# Substitutions in a minibinder against a DUF1905 domain protein

The target is a DUF1905 domain-containing protein from Alphaproteobacteria: MAEGFTFTARILRKEAFLPRYVVVKPEFVLGRTGSFAALVSLNGSAPFARTVHPWGKGSEAFFFNLTEPQCRKAGVDTGSVCEVRVEPLDR

The starting design is a 72-residue minibinder: MEFSPEEERAIERAAEVLERIAGIDEERGRRLLERRRDDDEFYDILYLAEGVDEGSEEFRREFKRFVVRILQ

Predicted structure:
Amino acid sequence: MAEGFTFTARILRKEAFLPRYVVVKPEFVLGRTGSFAALVSLNGSAPFARTVHPWGKGSEAFFFNLTEPQCRKAGVDTGSVCEVRVEPLDR
Amino acid sequence: MEFSPEEERAIERAAEVLERIAGIDEERGRRLLERRRDDDEFYDILYLAEGVDEGSEEFRREFKRFVVRILQ
Repeated sequence: MAEGFTFTARILRKEAFLPRYVVVKPEFVLGRTGSFAALVSLNGSAPFARTVHPWGKGSEAFFFNLTEPQCRKAGVDTGSVCEVRVEPLDR
Repeated sequence: MEFSPEEERAIERAAEVLERIAGIDEERGRRLLERRRDDDEFYDILYLAEGVDEGSEEFRREFKRFVVRILQ
């Protein structure tokens, strides 16, 4: 059974002082209630660790933030559309 | 000190939430957040705190679990 998943997403940012982030649709996180550690890859680049968090504002979606080095290494920025792979590290 | 006005307000809001949800003294919570400003989890906490009041009891419980683990 594959616990990892892949989807296409746009890199988002709410404000200039906040990090970029990716929304994870509810269908990929069914059964989850809280934050989980994962390996993330953007556009097939080397994976990096992030914590994936519930959105919480009446939504069942999750999200994870991206650091500036993570975006730079993957060649993405706010507004980029990229292939996102998420491999949960918990069981 | 080196935070923008927007960041200072977000830290203040997050510290208030930390006290309500996790029992961390507001001033101590502020200092803990400020000391972690270069940590990946700093902005995660700011983001999550904004959703606590509209979140379910389960969301608030999971938020508490996360921040206690990170800030301890």

The site on the target includes strand residues Tyr21, Arg50, His53, Pro54, Phe63 and Asn65, with loops around Phe17, Thr33 and Gly56. The binder's third helix lies across the strands, its fourth meets the Thr33 and Gly56 loops, and its first reaches Phe17.

All structures and effects on binding described here come from a structure prediction model, not from experiments. Each variant is made from the running best and compared with it.

## 1. Positions 54, 59 and 60

The binder gets aspartate in place of Glu54, glutamate in place of Phe59 and alanine in place of Arg60. Phe59 rests against the target's Pro54 and Gly56, Glu54 grazes its Lys57, and Arg60 makes no lasting contact.

The combination is computed to be strongly unfavorable, and the model cannot place the binder reliably. Putting a charge where a ring covered proline is a plausible cause, though the substitutions cannot be separated.

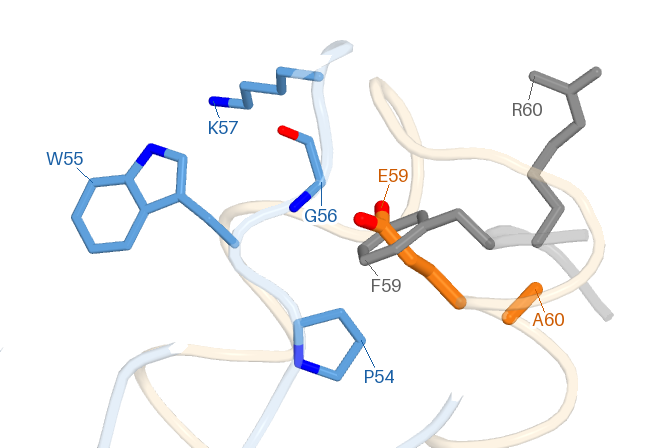
Glutamate at binder position 59 and alanine at 60, with target Pro54, Trp55, Gly56 and Lys57; close-ups show old side chains gray, new ones orange and target residues blue. Dashes in these pictures mark polar contacts in a single prediction; some don't hold up in repeat predictions, and the text doesn't count them.

## 2. Positions 4, 59 and 66

This variant has tyrosine in place of Ser4, tyrosine in place of Phe59 and serine in place of Phe66. On the target, Ser4 brushes Phe17, Phe59 covers Pro54 and Gly56, and Phe66 leans on His53.

Together they are computed to be highly unfavorable, with no dependable binding geometry. Serine is too small to cover His53 as a ring does, which may contribute.

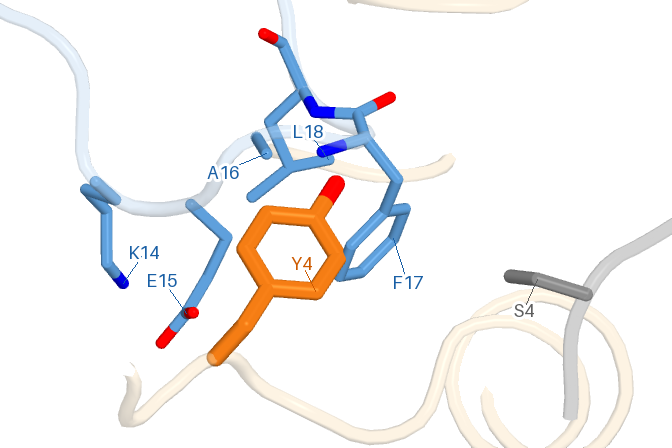
Tyrosine at binder position 4, overlaid on the earlier pose near target Lys14, Phe17 and Leu18.

## 3. Positions 10, 44 and 50

Next come glutamate in place of Ala10, lysine in place of Asp44 and alanine in place of Glu50. Asp44 forms a salt bridge with the target's Arg50 and hydrogen bonds with its His53 and Asn65. Ala10 and Glu50 only skim target Phe17 and Lys57, respectively.

The result is computed to be very unfavorable, and the docking becomes uncertain. A positive lysine facing arginine is the obvious suspect, but it is not tested alone.

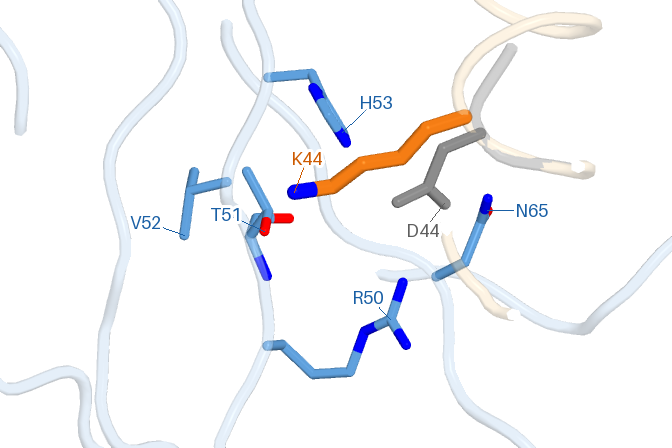
Lysine at binder position 44, overlaid on the earlier pose by target Arg50, His53 and Asn65.

## 4. Position 66

The binder takes tryptophan in place of Phe66, which lies against the target's His53.

This substitution is computed to be favorable, and the variant becomes the running best. Trp66 keeps the His53 contact and also reaches target Ser35, while binder Glu62 gains a hydrogen bond to target Thr33. The larger ring probably spans the space between strand and loop more fully, and may steady the fourth helix.

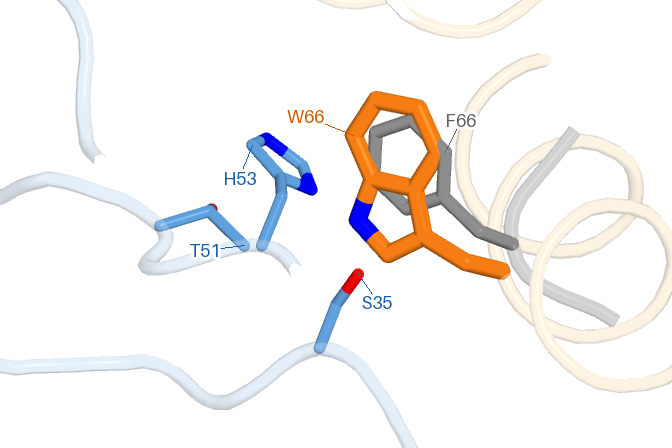
Tryptophan at binder position 66, with target Ser35, Thr51 and His53.

## 5. Positions 58, 59 and 62

The fourth helix receives aspartate in place of Glu58, tyrosine in place of Phe59 and aspartate in place of Glu62. Both glutamates touch the target's Thr33, with Glu62 hydrogen bonding to it and also touching Gly34. Phe59 covers target Pro54 and Gly56.

This set is computed to be markedly unfavorable. Tyr59 keeps the old contacts, but Asp58 loses steady contact with the target. Asp62 stays against Gly34 and hydrogen bonds to Ser35 instead of Thr33, and binder Trp66 loses Ser35. The shorter acids may be unable to reach Thr33, although the tyrosine could share the blame.

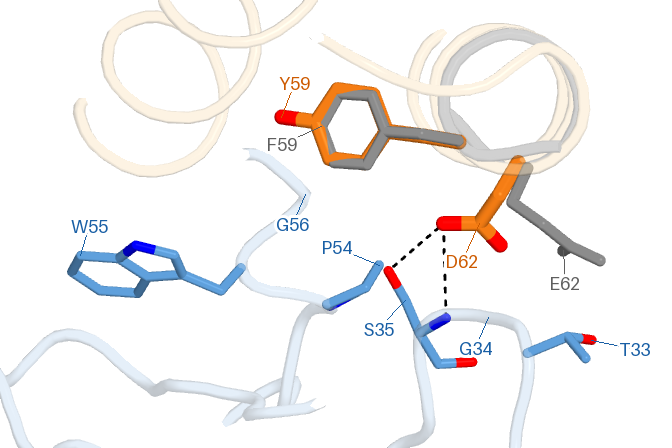
Aspartate at binder position 62 and tyrosine at 59, with target Thr33, Gly34, Ser35, Pro54 and Gly56.

## 6. Position 6

Here the binder has leucine in place of Glu6, which sits against the target's Phe17.

Although leucine seems a natural partner for a ring, it is computed to be strongly unfavorable. Leu6 still touches Phe17, so the contacts do not explain the loss.

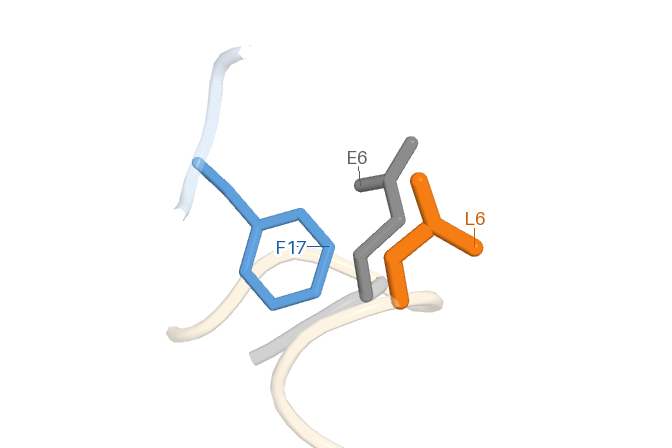
Leucine at binder position 6, with target Phe17.

## 7. Positions 6, 58 and 59

This variant carries methionine in place of Glu6, aspartate in place of Glu58 and leucine in place of Phe59. The original residues meet the target at Phe17, at Thr33, and at Pro54 and Gly56, respectively.

The trio is computed to be highly unfavorable, and no trustworthy complex emerges. Leucine keeps position 59 hydrophobic without offering a flat ring, but any of these changes could be responsible.

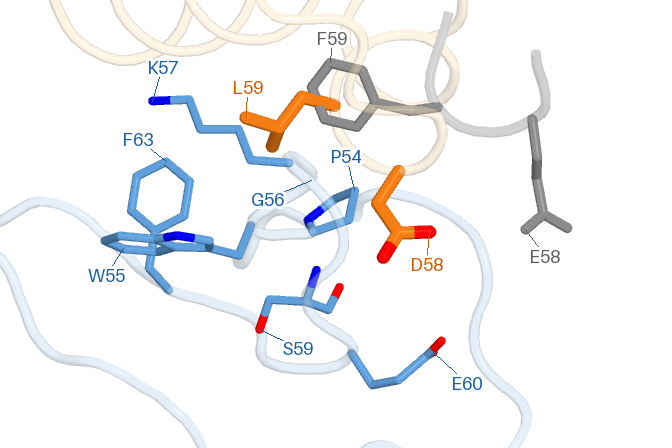
Leucine at binder position 59 and aspartate at 58, overlaid on the earlier pose near target Pro54, Gly56 and Lys57.

## 8. Position 59

The only substitution is lysine in place of Phe59, the binder ring over the target's Pro54 and Gly56.

Lysine is computed to be very unfavorable, leaving the binder's position unresolved. Proline and glycine offer a surface that suits a flat, nonpolar partner, which a flexible, charged chain probably cannot replace.

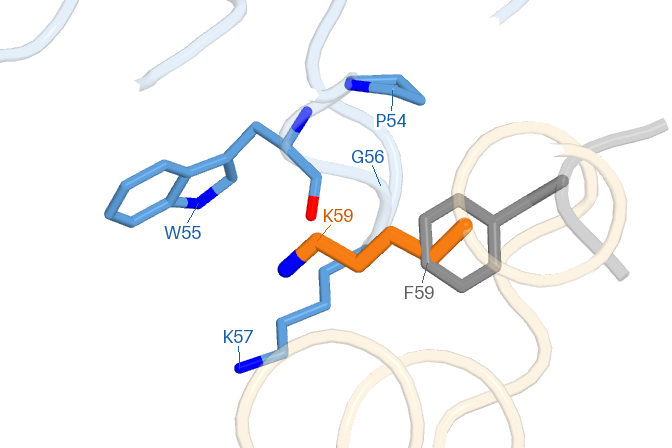
Lysine at binder position 59, overlaid on the earlier pose by target Pro54, Trp55, Gly56 and Lys57.

## 9. Position 44

The binder gets glutamate in place of Asp44, the partner of the target's Arg50, His53 and Asn65.

Even with the charge preserved, the change is computed to be severely unfavorable, and the model finds no convincing arrangement. The site seems to need both a negative charge and a short reach, since an extra methylene could push the carboxylate out of line with its partners.

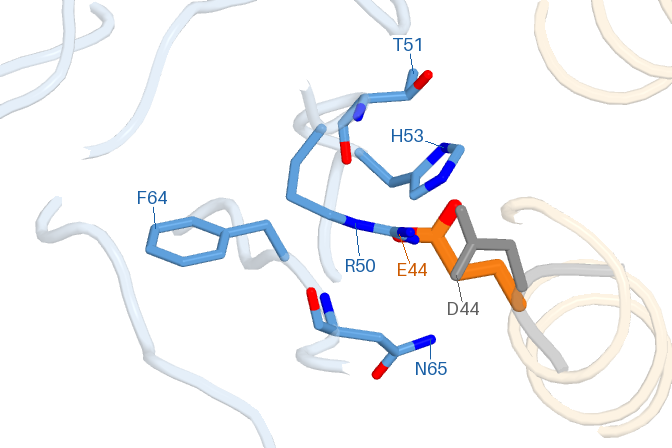
Glutamate at binder position 44, overlaid on the earlier pose by target Arg50, His53 and Asn65.

## 10. Position 47

This variant puts asparagine in place of Tyr47, which in the running best lies against the target's Phe63.

The swap is computed to be strongly unfavorable, with no reliable docking. A short polar amide likely leaves Phe63 and its hydrophobic surroundings poorly covered.

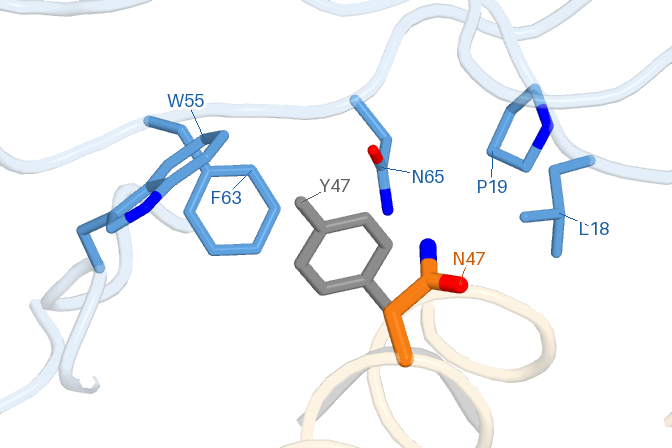
Asparagine at binder position 47, overlaid on the earlier pose near target Leu18, Pro19 and Phe63.

## 11. Position 48

The third helix takes threonine in place of Leu48, which nestles against the target's His53 and Phe63.

Threonine is computed to be highly unfavorable, and the predicted placement becomes doubtful. It is shorter, more polar and less suited to a helix, so it probably fits poorly against these rings.

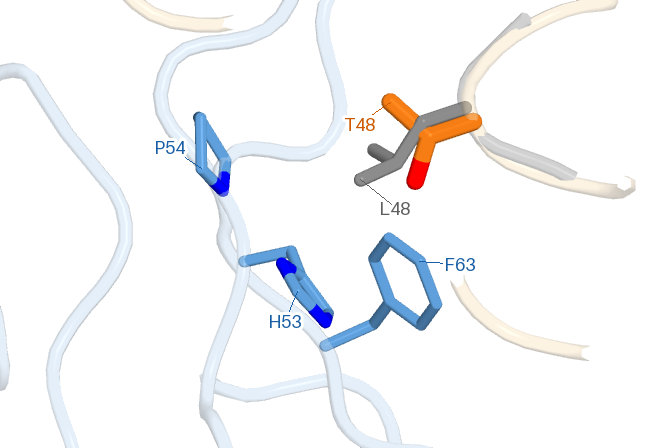
Threonine at binder position 48, overlaid on the earlier pose by target His53, Pro54 and Phe63.

## 12. Position 59

Now the binder has asparagine in place of Phe59, which contacts the target's Pro54 and Gly56.

This is computed to be very unfavorable, and the model settles on no clear complex. Asparagine is neutral, so lysine's charge was probably not the whole problem. Both substitutions remove a broad nonpolar face.

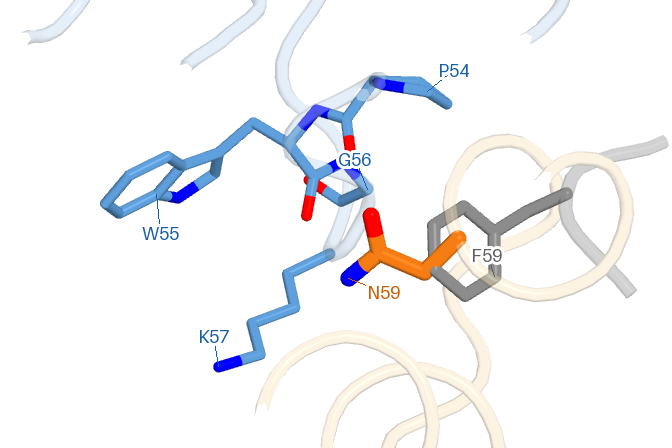
Asparagine at binder position 59, overlaid on the earlier pose by target Pro54, Trp55, Gly56 and Lys57.

## 13. Positions 6, 58 and 59

The substitutions are glutamine in place of Glu6, lysine in place of Glu58 and isoleucine in place of Phe59. On the target, Glu6 touches Phe17, Glu58 touches Thr33, and Phe59 touches Pro54 and Gly56.

Their joint effect is computed to be heavily unfavorable, with the binding geometry uncertain. The binder loses a ring and becomes more positive against a site bearing lysines and arginine, and either could matter.

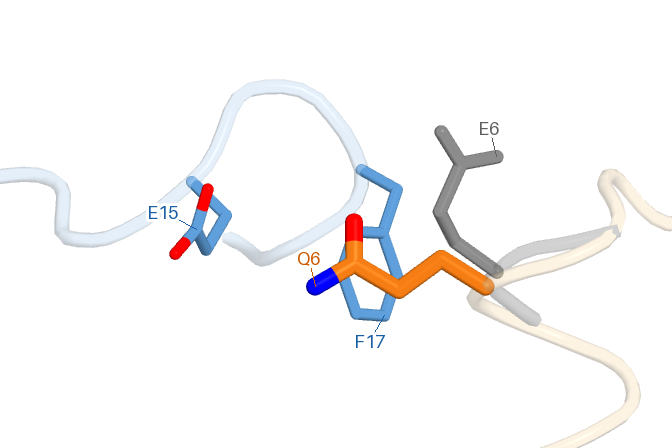
Glutamine at binder position 6, overlaid on the earlier pose near target Glu15 and Phe17.

## 14. Positions 40, 47 and 51

The third helix gets threonine in place of Asp40, phenylalanine in place of Tyr47 and alanine in place of Gly51. Asp40 forms a salt bridge with the target's Arg50, Tyr47 rests on its Phe63, and Gly51 grazes its Lys57.

The combination is computed to be favorable, and all three substitutions enter the running best. Thr40 lies against Arg50 and hydrogen bonds to it. Phe47 touches target Lys14, Leu18, Pro19, Tyr21, Phe63 and Asn65, while Ala51 meets target Gly56 and Lys57.

Dropping the hydroxyl may let the ring settle into this largely hydrophobic patch, and alanine may both fill a gap and stabilize the helix. No substitution can be credited individually.

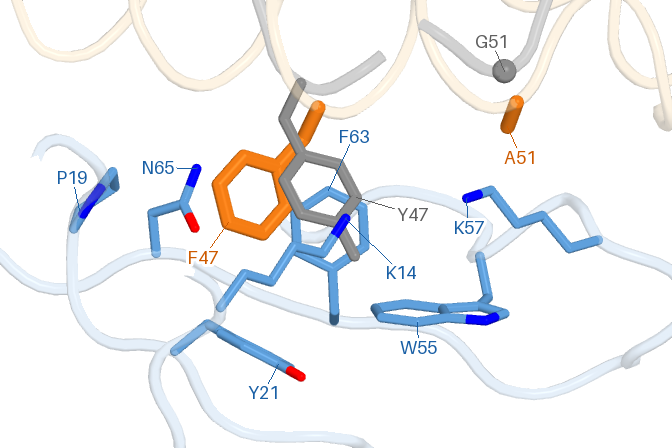
Phenylalanine at binder position 47 and alanine at 51, with target Lys14, Pro19, Tyr21, Lys57, Phe63 and Asn65.

## 15. Positions 47, 48 and 59

This variant has tyrosine in place of Phe47, phenylalanine in place of Leu48 and tyrosine in place of Phe59. Phe47 occupies the patch around the target's Pro19, Tyr21 and Phe63. Leu48 meets target His53 and Phe63, and Phe59 covers Pro54 and Gly56.

The set is computed to be strongly unfavorable, and the binder has no secure placement. Every side chain grows, so crowding is plausible. Tyr47 is accommodated in earlier designs, so it seems unlikely to be the whole cause.

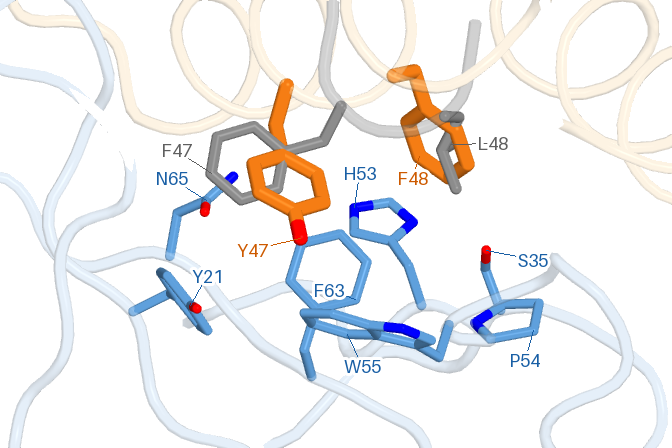
Tyrosine at binder position 47 and phenylalanine at 48, with target Tyr21, His53, Pro54 and Phe63.

## 16. Positions 10, 44 and 66

The binder receives tryptophan in place of Ala10, histidine in place of Asp44 and asparagine in place of Trp66. On the target, Ala10 now rests against Phe17, Asp44 bonds with Arg50, His53 and Asn65, and Trp66 spans Ser35 and His53.

These changes are computed to be highly unfavorable, yielding no credible docking. Losing the carboxylate, losing the large ring or adding bulk near Phe17 could each account for it.

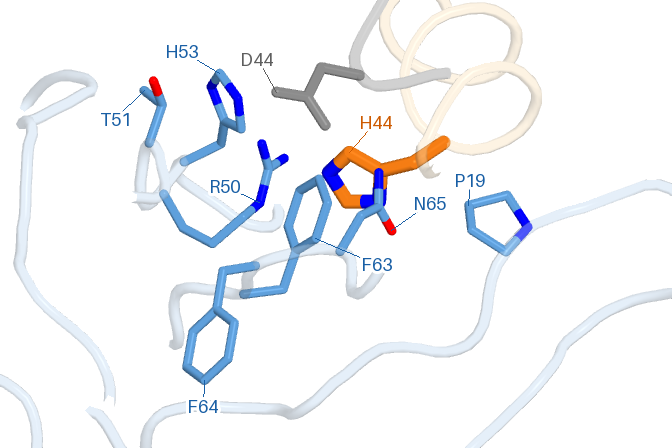
Histidine at binder position 44, overlaid on the earlier pose by target Arg50, His53 and Asn65.

## 17. Position 50

The single change is asparagine in place of Glu50, a binder residue that only brushes the target's Lys57.

It is computed to be very unfavorable, and the model loses confidence in the complex. So light a contact does not explain this. Longer-range attraction to Lys57 may matter, as it would also be lost with the earlier alanine.

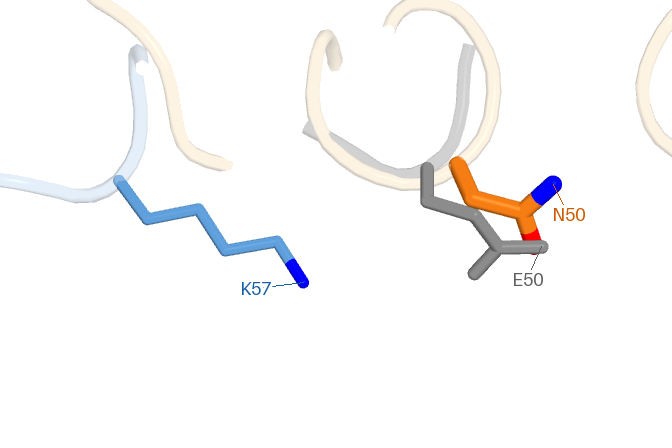
Asparagine at binder position 50, overlaid on the earlier pose near target Lys57.

## 18. Positions 7, 43 and 55

This variant carries phenylalanine in place of Glu7, glutamine in place of Tyr43 and leucine in place of Gly55. Glu7 touches the target's Phe17 and Tyr43 lies on its Pro19, while Gly55, in a binder loop, skims target Gly56.

The outcome is computed to be strongly unfavorable, with no well-defined binding mode. Uncovering Pro19 or restricting the loop's backbone might be responsible, but their effects are not separated.

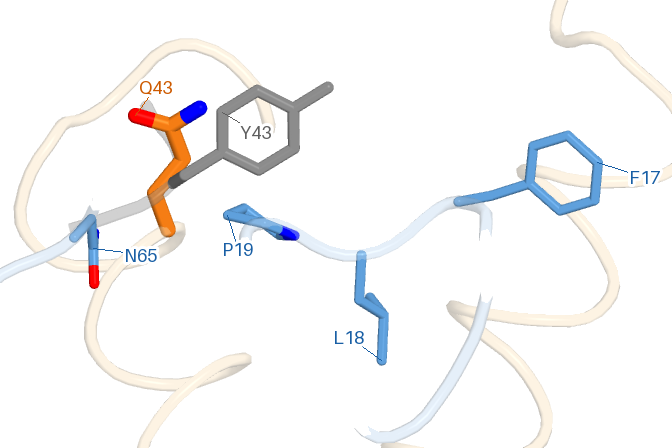
Glutamine at binder position 43, with target Phe17, Leu18, Pro19 and Asn65.

## What this target wants from a binder

The best design overall is variant 14: MEFSPEEERAIERAAEVLERIAGIDEERGRRLLERRRDDTEFYDILFLAEAVDEGSEEFRREFKRWVVRILQ

It carries Thr40, Phe47, Ala51 and Trp66. It is computed to be far more favorable than the starting design, and its interface is predicted with confidence.

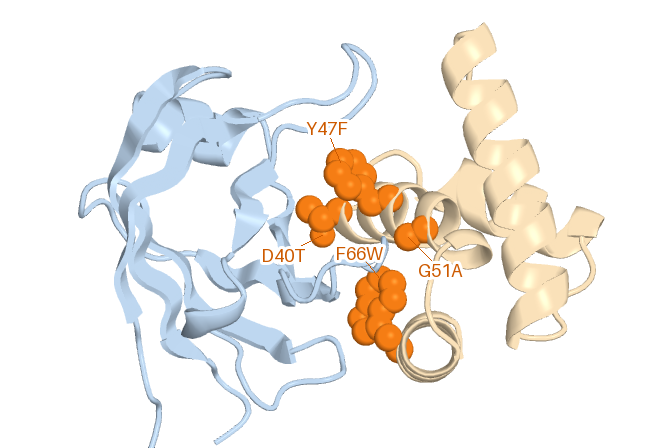
The whole final complex, with the target pale blue, the binder pale orange and side chains that differ from the start as orange spheres.

The predictions favor a short acid at binder position 44, facing the target's Arg50, His53 and Asn65. Around it they favor close hydrophobic contacts: a ring at 47 by target Phe63, leucine at 48 against His53 and Phe63, phenylalanine at 59 over Pro54 and Gly56, and tryptophan at 66 across Ser35 and His53. Phe47, Thr40 and Ala51 are supported only as a set, though they show that a salt bridge from position 40 is not essential in the model.

At the edges, the predictions favor keeping the binder's Glu6 and Glu50, for reasons the contacts leave unclear. Evidence for keeping Glu7, Tyr43, Glu58 and Glu62 is weaker, because these change only in combinations.

The changes to avoid, on these predictions, are lengthening Asp44 or removing its charge, and putting small polar or charged side chains at 47, 48 or 59. Neither a conservative swap nor a light contact guarantees that a substitution is harmless here.